The target is polyprenyl synthetase from Eubacteriales.

Target sequence: MEDELNNLVNDAGIPSVSKLYGYFFQNSGKHLRPALVFLSAGAVKKQQTNEENHLIQLGFALELLHSASLVHDDIIDEDMTRRGQKTLNNMFGNKIAVLAGDTLFSHAYSITSNLFPREYSQVVADLSFKMCVAEIEQAKGNINREKYFNIIEGKTALFTSVCCKLGAILAGGTKSEIKSLESFGLNFGMAYQIKDDFVDGDPNALKYVTMDDARAFSSKAKKAIAGLDDSVYKQNLCELMDYMMNV

Starting nanobody, numbered sequentially along the chain: QVQLVESGGGLVQAGGSLRLSCAASGFTSGLLSIAWFRRAPGKEREFVAAIIALIGKTYYADSVKGRFTISRDHAKNTVSLQMNSLRPEDTAVYYCAAILFGLFGVPLEGQYDYWGQGTRVTVSA

Co-folded model of the target and the binder:
Amino acid sequence: MEDELNNLVNDAGIPSVSKLYGYFFQNSGKHLRPALVFLSAGAVKKQQTNEENHLIQLGFALELLHSASLVHDDIIDEDMTRRGQKTLNNMFGNKIAVLAGDTLFSHAYSITSNLFPREYSQVVADLSFKMCVAEIEQAKGNINREKYFNIIEGKTALFTSVCCKLGAILAGGTKSEIKSLESFGLNFGMAYQIKDDFVDGDPNALKYVTMDDARAFSSKAKKAIAGLDDSVYKQNLCELMDYMMNV
Amino acid sequence: QVQLVESGGGLVQAGGSLRLSCAASGFTSGLLSIAWFRRAPGKEREFVAAIIALIGKTYYADSVKGRFTISRDHAKNTVSLQMNSLRPEDTAVYYCAAILFGLFGVPLEGQYDYWGQGTRVTVSA
Repeated sequence: MEDELNNLVNDAGIPSVSKLYGYFFQNSGKHLRPALVFLSAGAVKKQQTNEENHLIQLGFALELLHSASLVHDDIIDEDMTRRGQKTLNNMFGNKIAVLAGDTLFSHAYSITSNLFPREYSQVVADLSFKMCVAEIEQAKGNINREKYFNIIEGKTALFTSVCCKLGAILAGGTKSEIKSLESFGLNFGMAYQIKDDFVDGDPNALKYVTMDDARAFSSKAKKAIAGLDDSVYKQNLCELMDYMMNV
Repeated sequence: QVQLVESGGGLVQAGGSLRLSCAASGFTSGLLSIAWFRRAPGKEREFVAAIIALIGKTYYADSVKGRFTISRDHAKNTVSLQMNSLRPEDTAVYYCAAILFGLFGVPLEGQYDYWGQGTRVTVSA
């Protein structure tokens, strides 16, 4: 039972939207992006924050944004399954799937605009724009090594960077702490996406990158936060980086 | 590779207590959402209790609420289920299950990637 997801699905307030959310989130994945928000906040505070409900809402908003991109990617790539079930586009058709992705995006913006200072929605809007640009560049083709890195930065690494950045901001991090965690998130996303593409046999990854590229970004991620005070959260970020490189 | 090993099962009289332990290896348990499930003879496996990664929120099935307590020991990398006021209907094989993160409520049974072998609990009348 996923009580937090069920509550938010019911709070969508429209039965047809609640059904689409229920179908999509029944196999909602591991929630890596919210985890990065929570771990980044923890690395700043070195303990649980008094604003735990705001942290959960921020993590959920970013999970909604990520989910929107997955729904739209499945349409673009004509993918018929995701995590062992029919995609929204397979189950309900492209028209409903497009609108469902738009709804997920809009819901993420509603949360960040209504519950958080203006900076949060500005960062999320800029991220969304850059993700869309990267997807367009990927669809245009003509990939080389440099363009490959720019595309995965825009479509993946900026997102993990924003997760770490906003988690650090919410926790009241210093400018130096926020910058360190933002850099961790960027390099984490680069390493993770390169590794995932290479292991999956992506033709552009096989042509232009190696696992040494992914390892270099993994090392940069750990170096980016080496200067933070020691904590279980800092250690967990490093362990998570290692875990992602070995799965 | 994450491995989960349950311990602490046994025979106990009704009204008694047992403490089950789930030892995780291969990964820090704080990053794992861990749940206990149980299977009574002739029945389907059912949810008992969960503790969520990172935030530590706990959840309980209605049938055990107030009697069972789930907790995490970060130093020992274990999750425990303290079972008090045991009843014969609590007789089952208890399984520990884990997923990396799983942060927004209790993951559905099919979403857990790692499972222990189970530990038997028998509650006599």

All structures and outcomes here are computed rather than measured, with each effect judged by comparing predicted interfaces.

## Variant 1: L103A

Leu103, in the binder's CDR3, rests against target His31, Pro34, Ala35 and Phe38, and its backbone hydrogen-bonds to His31. With L103A, the design scores far below the starting nanobody, which remains the incumbent. The variant cannot be placed reliably on the target, probably because alanine is too short to cover this largely nonpolar patch.

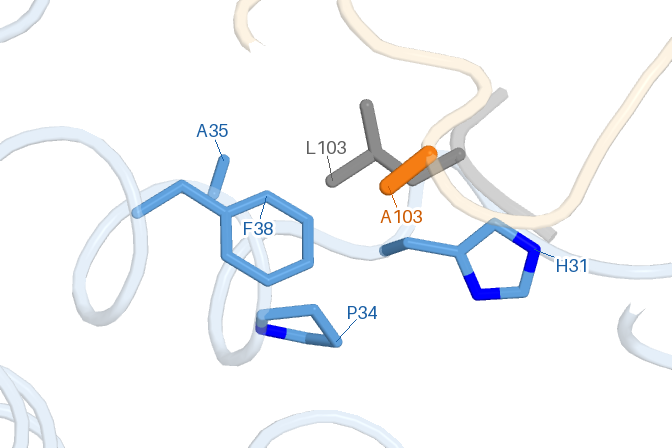
L103A beside target His31, Pro34, Ala35 and Phe38, with the old side chain gray, the new one orange and target residues blue. Each close-up shows one of several predicted models, with close polar atoms joined by dashes; the discussion ignores those that don't recur across predictions.

## Variant 2: L103Y and Q111D

L103Y puts a phenol at the same position, while Q111D replaces a CDR3 glutamine that hydrogen-bonds to the backbone of target Gln26. The pair is predicted to bind far worse. No dependable arrangement emerges. Tyrosine may crowd the patch, or aspartate may fail to replace the hydrogen bond.

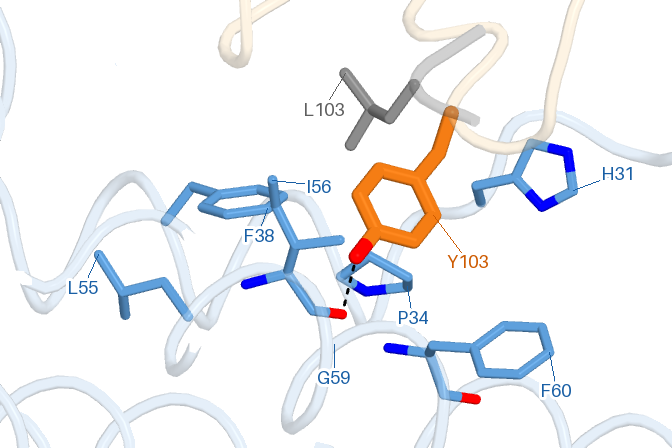
L103Y with target His31, Pro34, Phe38 and Ile56.

## Variant 3: L103H and G105H

L103H again replaces the leucine, and G105H enlarges a CDR3 glycine that skims the target's N-terminus. The variant scores about level with the incumbent and is not kept. His103 lies against target Ala35 and Phe38, and His105 meets Asp3. Binder Phe104 gains a backbone hydrogen bond with target Leu5 and contact with Leu8. Histidine may preserve enough of leucine's packing for nearby gains to cover the difference.

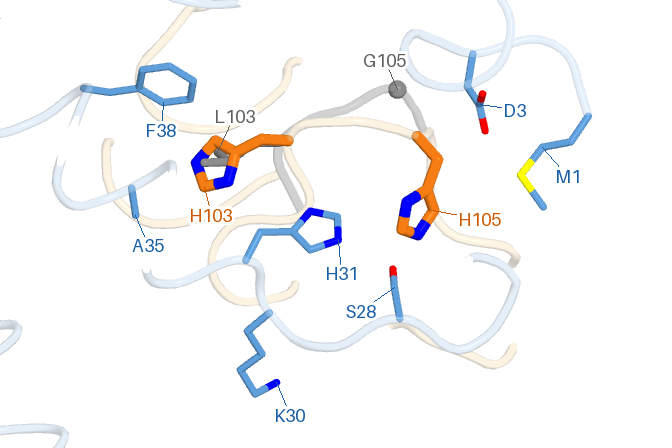
L103H and G105H with target Asp3, His31, Ala35 and Phe38.

## Variant 4: L31H and F104N

L31H alters a CDR1 leucine touching target Leu39 and Asn236. F104N removes a CDR3 ring surrounded by target residues including Leu5, Pro34, Ile56 and Phe60. Predicted binding is far worse, and the binder's placement becomes uncertain. Both edits put polar groups into largely hydrophobic surroundings, so either could be responsible.

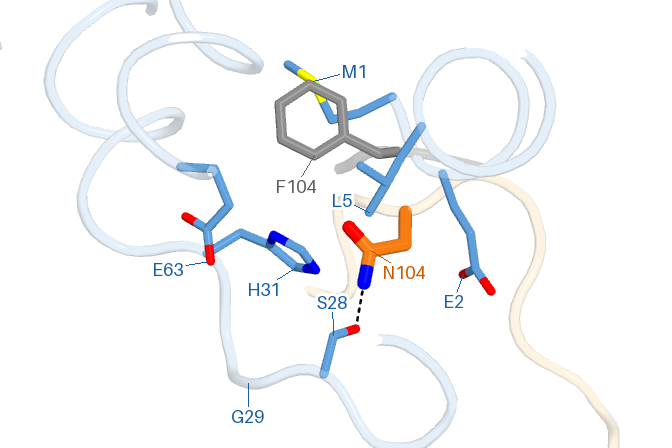
F104N with target Leu5, His31 and Glu63.

## Variant 5: L108P

Leu108 of CDR3 only brushes target Glu2 and Gln26. L108P leaves predicted binding essentially unchanged, and the incumbent stays. Proline makes no consistent target contact, suggesting that this peripheral side chain contributes little.

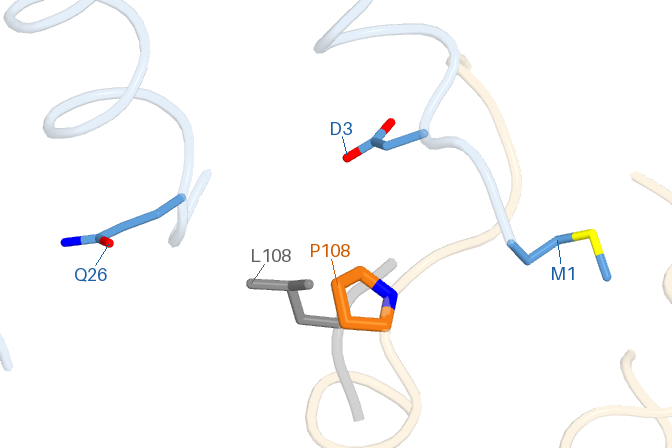
L108P with target Met1, Asp3 and Gln26.

## Variant 6: Q111N

Q111N shortens the CDR3 amide that reaches the backbone of target Gln26. This variant scores below the incumbent. Asn111 bonds to the backbone of target Ser28 instead, and although some contacts appear elsewhere, binder Ile55 loses its backbone hydrogen bond to target Gln48. The shorter reach may shift how the binder sits.

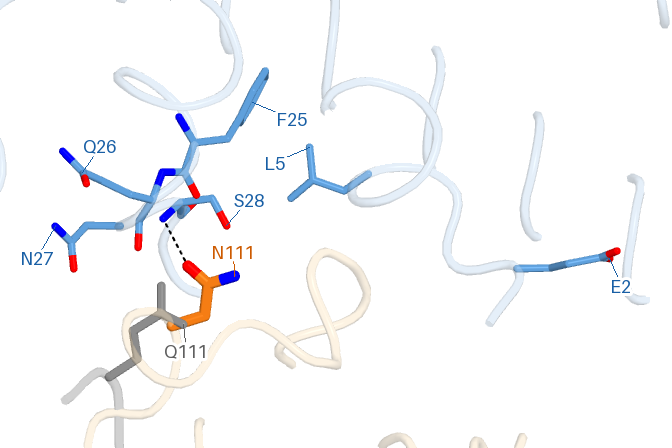
Q111N with target Gln26, Asn27 and Ser28.

## Variant 7: F101Y and F104I

F101Y adds a hydroxyl to a CDR3 ring lodged among target Lys30, Leu32, Ala35 and Leu240. F104I replaces the ring beside target Pro34, Ile56 and Phe60. Together they are predicted to bind far worse, with no trustworthy model of the complex. Burying a hydroxyl may be costly, or isoleucine may underfill the space that phenylalanine leaves.

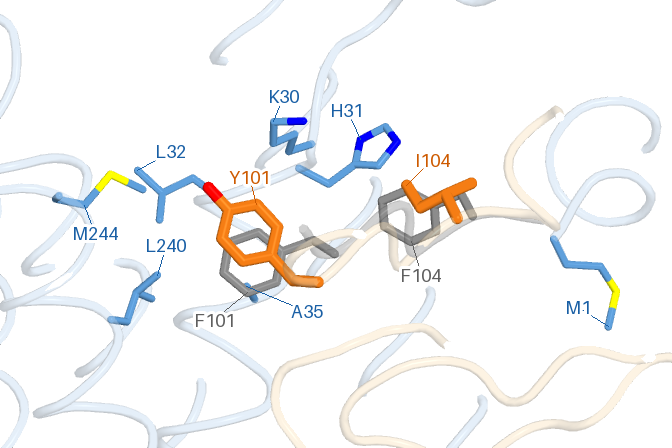
F101Y and F104I with target Lys30, His31, Leu32, Ala35 and Leu240.

## Variant 8: T28S

Thr28 in CDR1 hydrogen-bonds to target Glu239, and T28S removes its methyl while keeping the hydroxyl. The variant scores above the incumbent and replaces it. Ser28 bonds to Glu239 through both side chain and backbone, and binder Phe27 now touches that glutamate too. Losing the branch plausibly lets the loop settle closer to the helix.

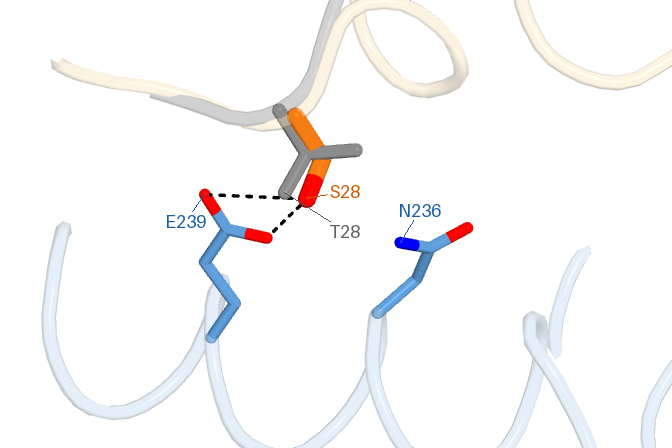
T28S with target Asn236 and Glu239.

## Variant 9: L31W and L103G

L31W enlarges the CDR1 leucine now touching target Leu39, Asn236 and Glu239, while L103G strips away the side chain covering target Ala35 and Phe38. The result falls far below the incumbent, and no clear binding mode is found. Given the alanine variant, glycine alone could explain this, so tryptophan's effect remains unknown.

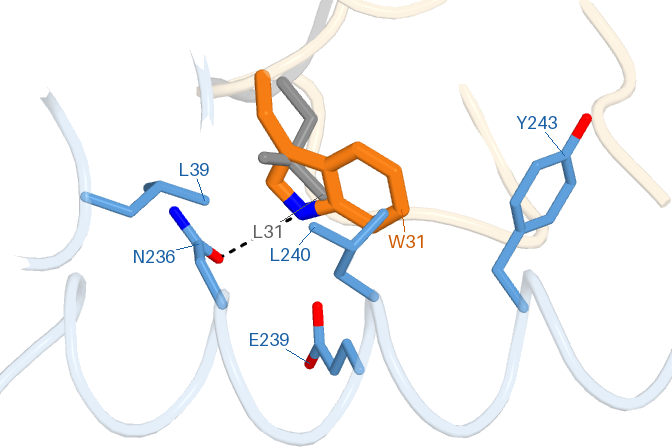
L31W with target Leu39, Asn236, Glu239 and Leu240.

## Variant 10: G30L and I55L

G30L adds a side chain at a CDR1 position with no stable target contact. I55L moves the branch of a CDR2 residue that touches target Phe38. The pair is predicted to bind better, and both edits are carried forward.

Leu30 reaches target Val232, Tyr233 and Asn236. Binder Leu55 contacts the target's Phe38, Glu52, Leu55 and Ile56, and its backbone bonds to Gln48. The added packing apparently outweighs the loss of binder Ser28's side-chain bond to target Glu239, though neither edit can be credited alone.

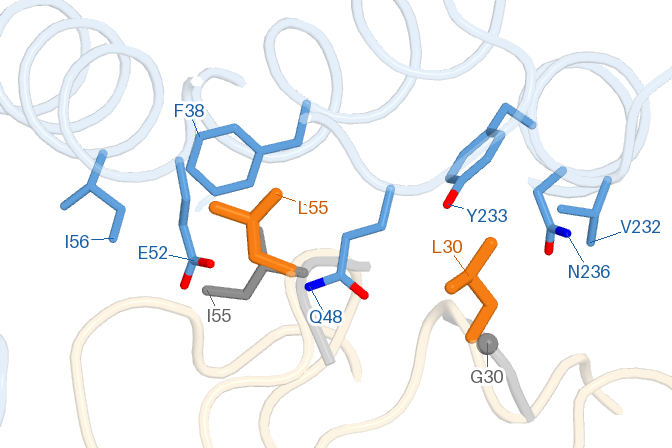
G30L and I55L with target Phe38, Ile56, Val232, Tyr233 and Asn236.

## Variant 11: L100P and L103P

These edits put prolines into CDR3, where Leu100 leans on target Tyr243 and Leu103 covers the patch around target Ala35. The variant scores far below the incumbent and has no convincing orientation on the target. Proline restricts the backbone and lacks leucine's reach, so both loop shape and packing probably suffer.

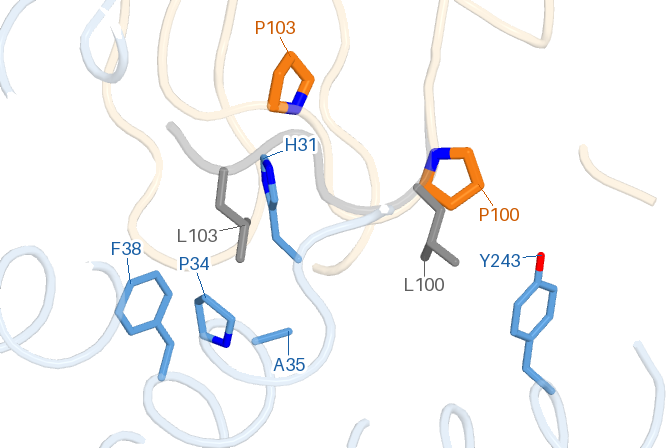
L100P and L103P laid onto the earlier design's pose, with target His31, Ala35, Phe38 and Tyr243.

## Variant 12: L54Y and G105N

L54Y replaces a CDR2 leucine nestled against target Ala35, Phe38 and Leu39. G105N adds an amide where glycine grazes target Asp3 and Glu4. Predicted binding is worse. Tyr54 hydrogen-bonds to the backbone of target Phe38 and reaches Gln48 and Tyr233, but leaves Ala35 and Leu39. Asn105 touches target Asp3 and Leu5. The new contacts may not repay the lost nonpolar fit.

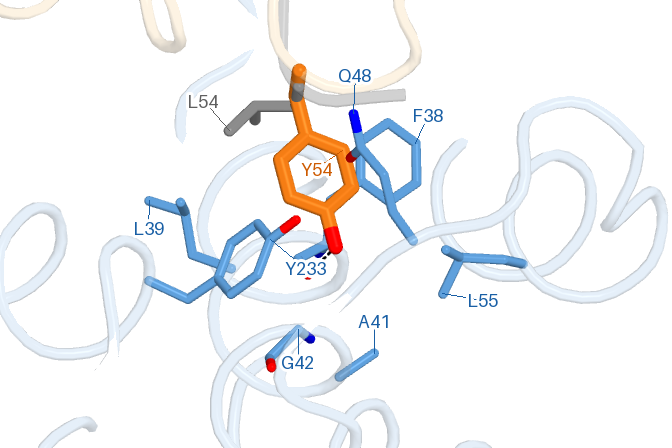
L54Y with target Phe38, Leu39, Gln48 and Tyr233.

## Variant 13: L55F and L103P

L55F enlarges the CDR2 leucine beside target Phe38 and Ile56, and L103P replaces the CDR3 leucine on target His31, Pro34, Ala35 and Phe38. This combination scores far below the incumbent. Phe55 keeps leucine's packing partners but loses the backbone bond to target Gln48, while Pro103 scarcely reaches the target. The uncovered patch is a likely cause, although phenylalanine may contribute.

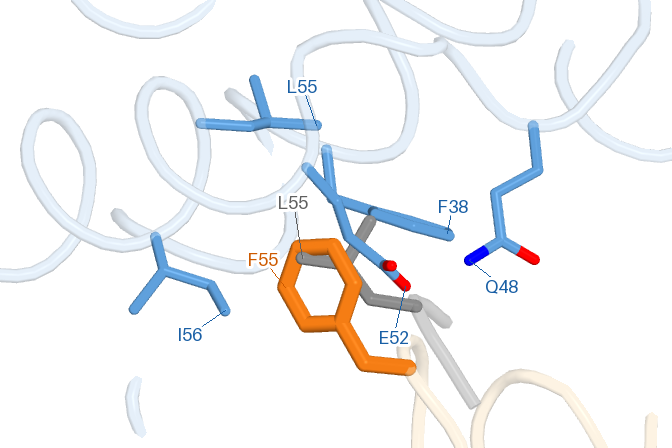
Binder edit L55F with target Phe38, Gln48, Glu52, Leu55 and Ile56.

## Variant 14: L54Y

L54Y now comes alone, replacing the leucine on target Ala35, Phe38 and Leu39. It is predicted to bind far worse. Tyrosine again bonds to the Phe38 backbone and reaches Tyr233, this time keeping Leu39. Both tyrosine variants lose Ala35, suggesting that a compact aliphatic group fits better here. Asn105 may have softened the loss in variant 12.

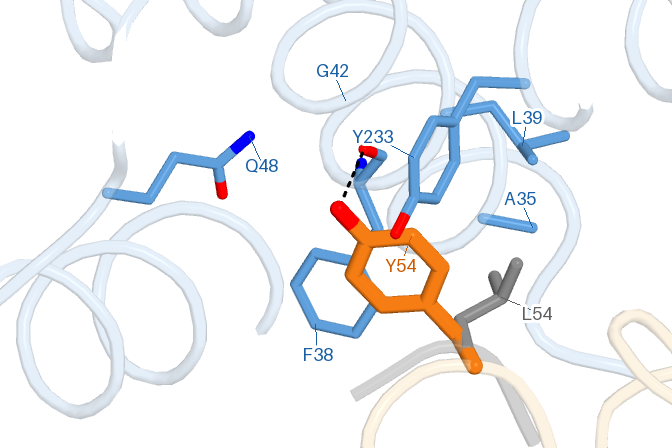
L54Y with target Ala35, Phe38, Leu39 and Tyr233.

## Variant 15: S28T and L55F

S28T restores threonine where serine now hydrogen-bonds to target Asn236 and, through its backbone, Glu239. L55F replaces the leucine touching target Phe38, Glu52, Leu55 and Ile56. The variant lands far below the incumbent. Thr28 touches Glu239 without either bond, Phe55 retains only Phe38 and Ile56, and CDR3 loses some packing. Undoing the serine edit probably costs something, and the bulky ring may also unsettle the interface.

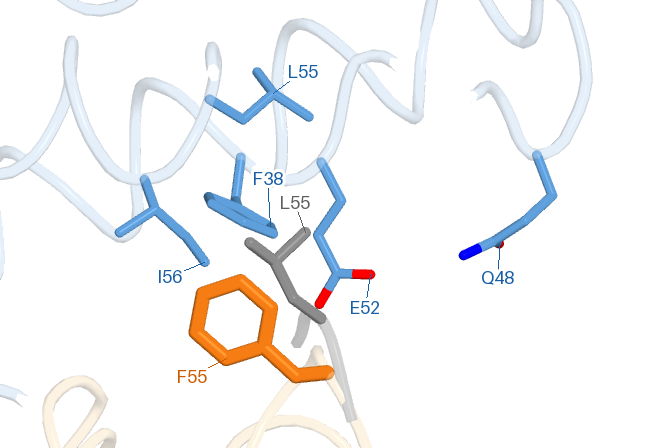
Binder edit L55F with target Phe38, Glu52, Leu55 and Ile56.

## Variant 16: L54I and K57R

L54I reshapes the leucine on target Ala35, Phe38 and Leu39, and K57R replaces a CDR2 lysine salt-bridged to target Glu4. The pair scores above the incumbent and takes its place.

Ile54 keeps the same partners. Arg57 forms salt bridges with target Glu4 and Glu52, hydrogen-bonds to Asn53 and touches Ile56. Binder Tyr59 gains a bond to target Glu4, while Leu103 loses its backbone bond to target His31. The gain could come from arginine's broad guanidinium group, a snugger isoleucine, or both.

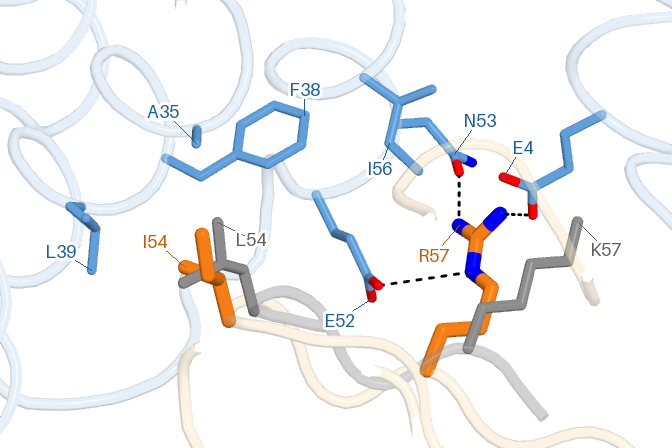
L54I and K57R with target Glu4, Ala35, Phe38, Leu39, Glu52 and Asn53.

## Variant 17: L55I and R57K

L55I reverts the leucine touching target Phe38 and Ile56, and R57K reverts the arginine bridging target Glu4 and Glu52. Predicted binding is about the same, so the incumbent stands. Ile55 keeps both partners, but Lys57 barely reaches Glu4. The contacts do not explain why losing arginine's network costs so little. The result hints that G30L and L54I mattered more than their companion edits, though neither is tested alone.

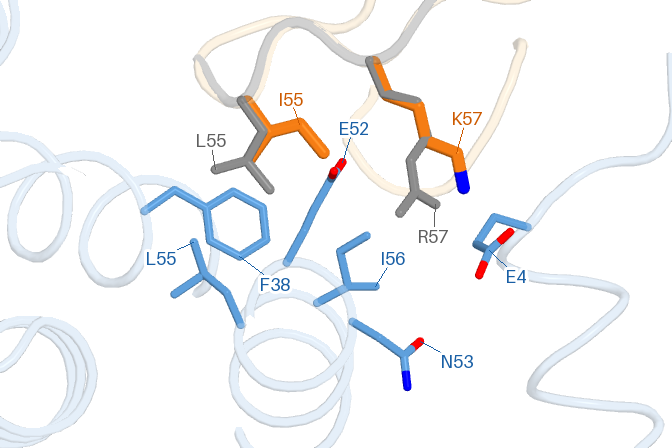
L55I and R57K with target Glu4, Phe38, Glu52 and Ile56.

## What the target favors

The best design is variant 16, which carries T28S, G30L, L54I, I55L and K57R. Its modelled interface is confident, and it is predicted to bind far better than the starting nanobody.

Final sequence: QVQLVESGGGLVQAGGSLRLSCAASGFSSLLLSIAWFRRAPGKEREFVAAIIAILGRTYYADSVKGRFTISRDHAKNTVSLQMNSLRPEDTAVYYCAAILFGLFGVPLEGQYDYWGQGTRVTVSA

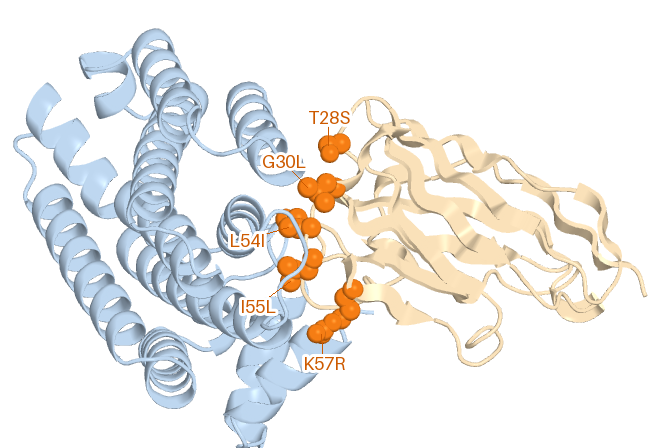
The final complex, with the target pale blue, the binder pale orange and side chains that differ from the start as orange spheres.

The predictions favor a hydrophobic CDR3 core of Phe101, Leu103 and Phe104 around target Pro34, Ala35 and Phe38. The evidence is most direct for Leu103, since the phenylalanines change only in paired edits. Beside this core, they favor branched aliphatic residues at binder positions 54 and 55. In CDR1, the preferred combination is a small hydrogen-bonding serine at 28 with leucines at 30 and 31, along the target helix bearing Asn236. A positive residue at binder position 57 complements target Glu4 and Glu52, although arginine has no established advantage over lysine.

The predictions disfavor alanine at binder position 103, tyrosine at 54 and asparagine at 111. With less certainty, they also argue against glycine, proline or tyrosine at 103, phenylalanine at 55, and replacing either core phenylalanine. On this surface, close nonpolar fit appears to be a better guide than added hydrogen bonds.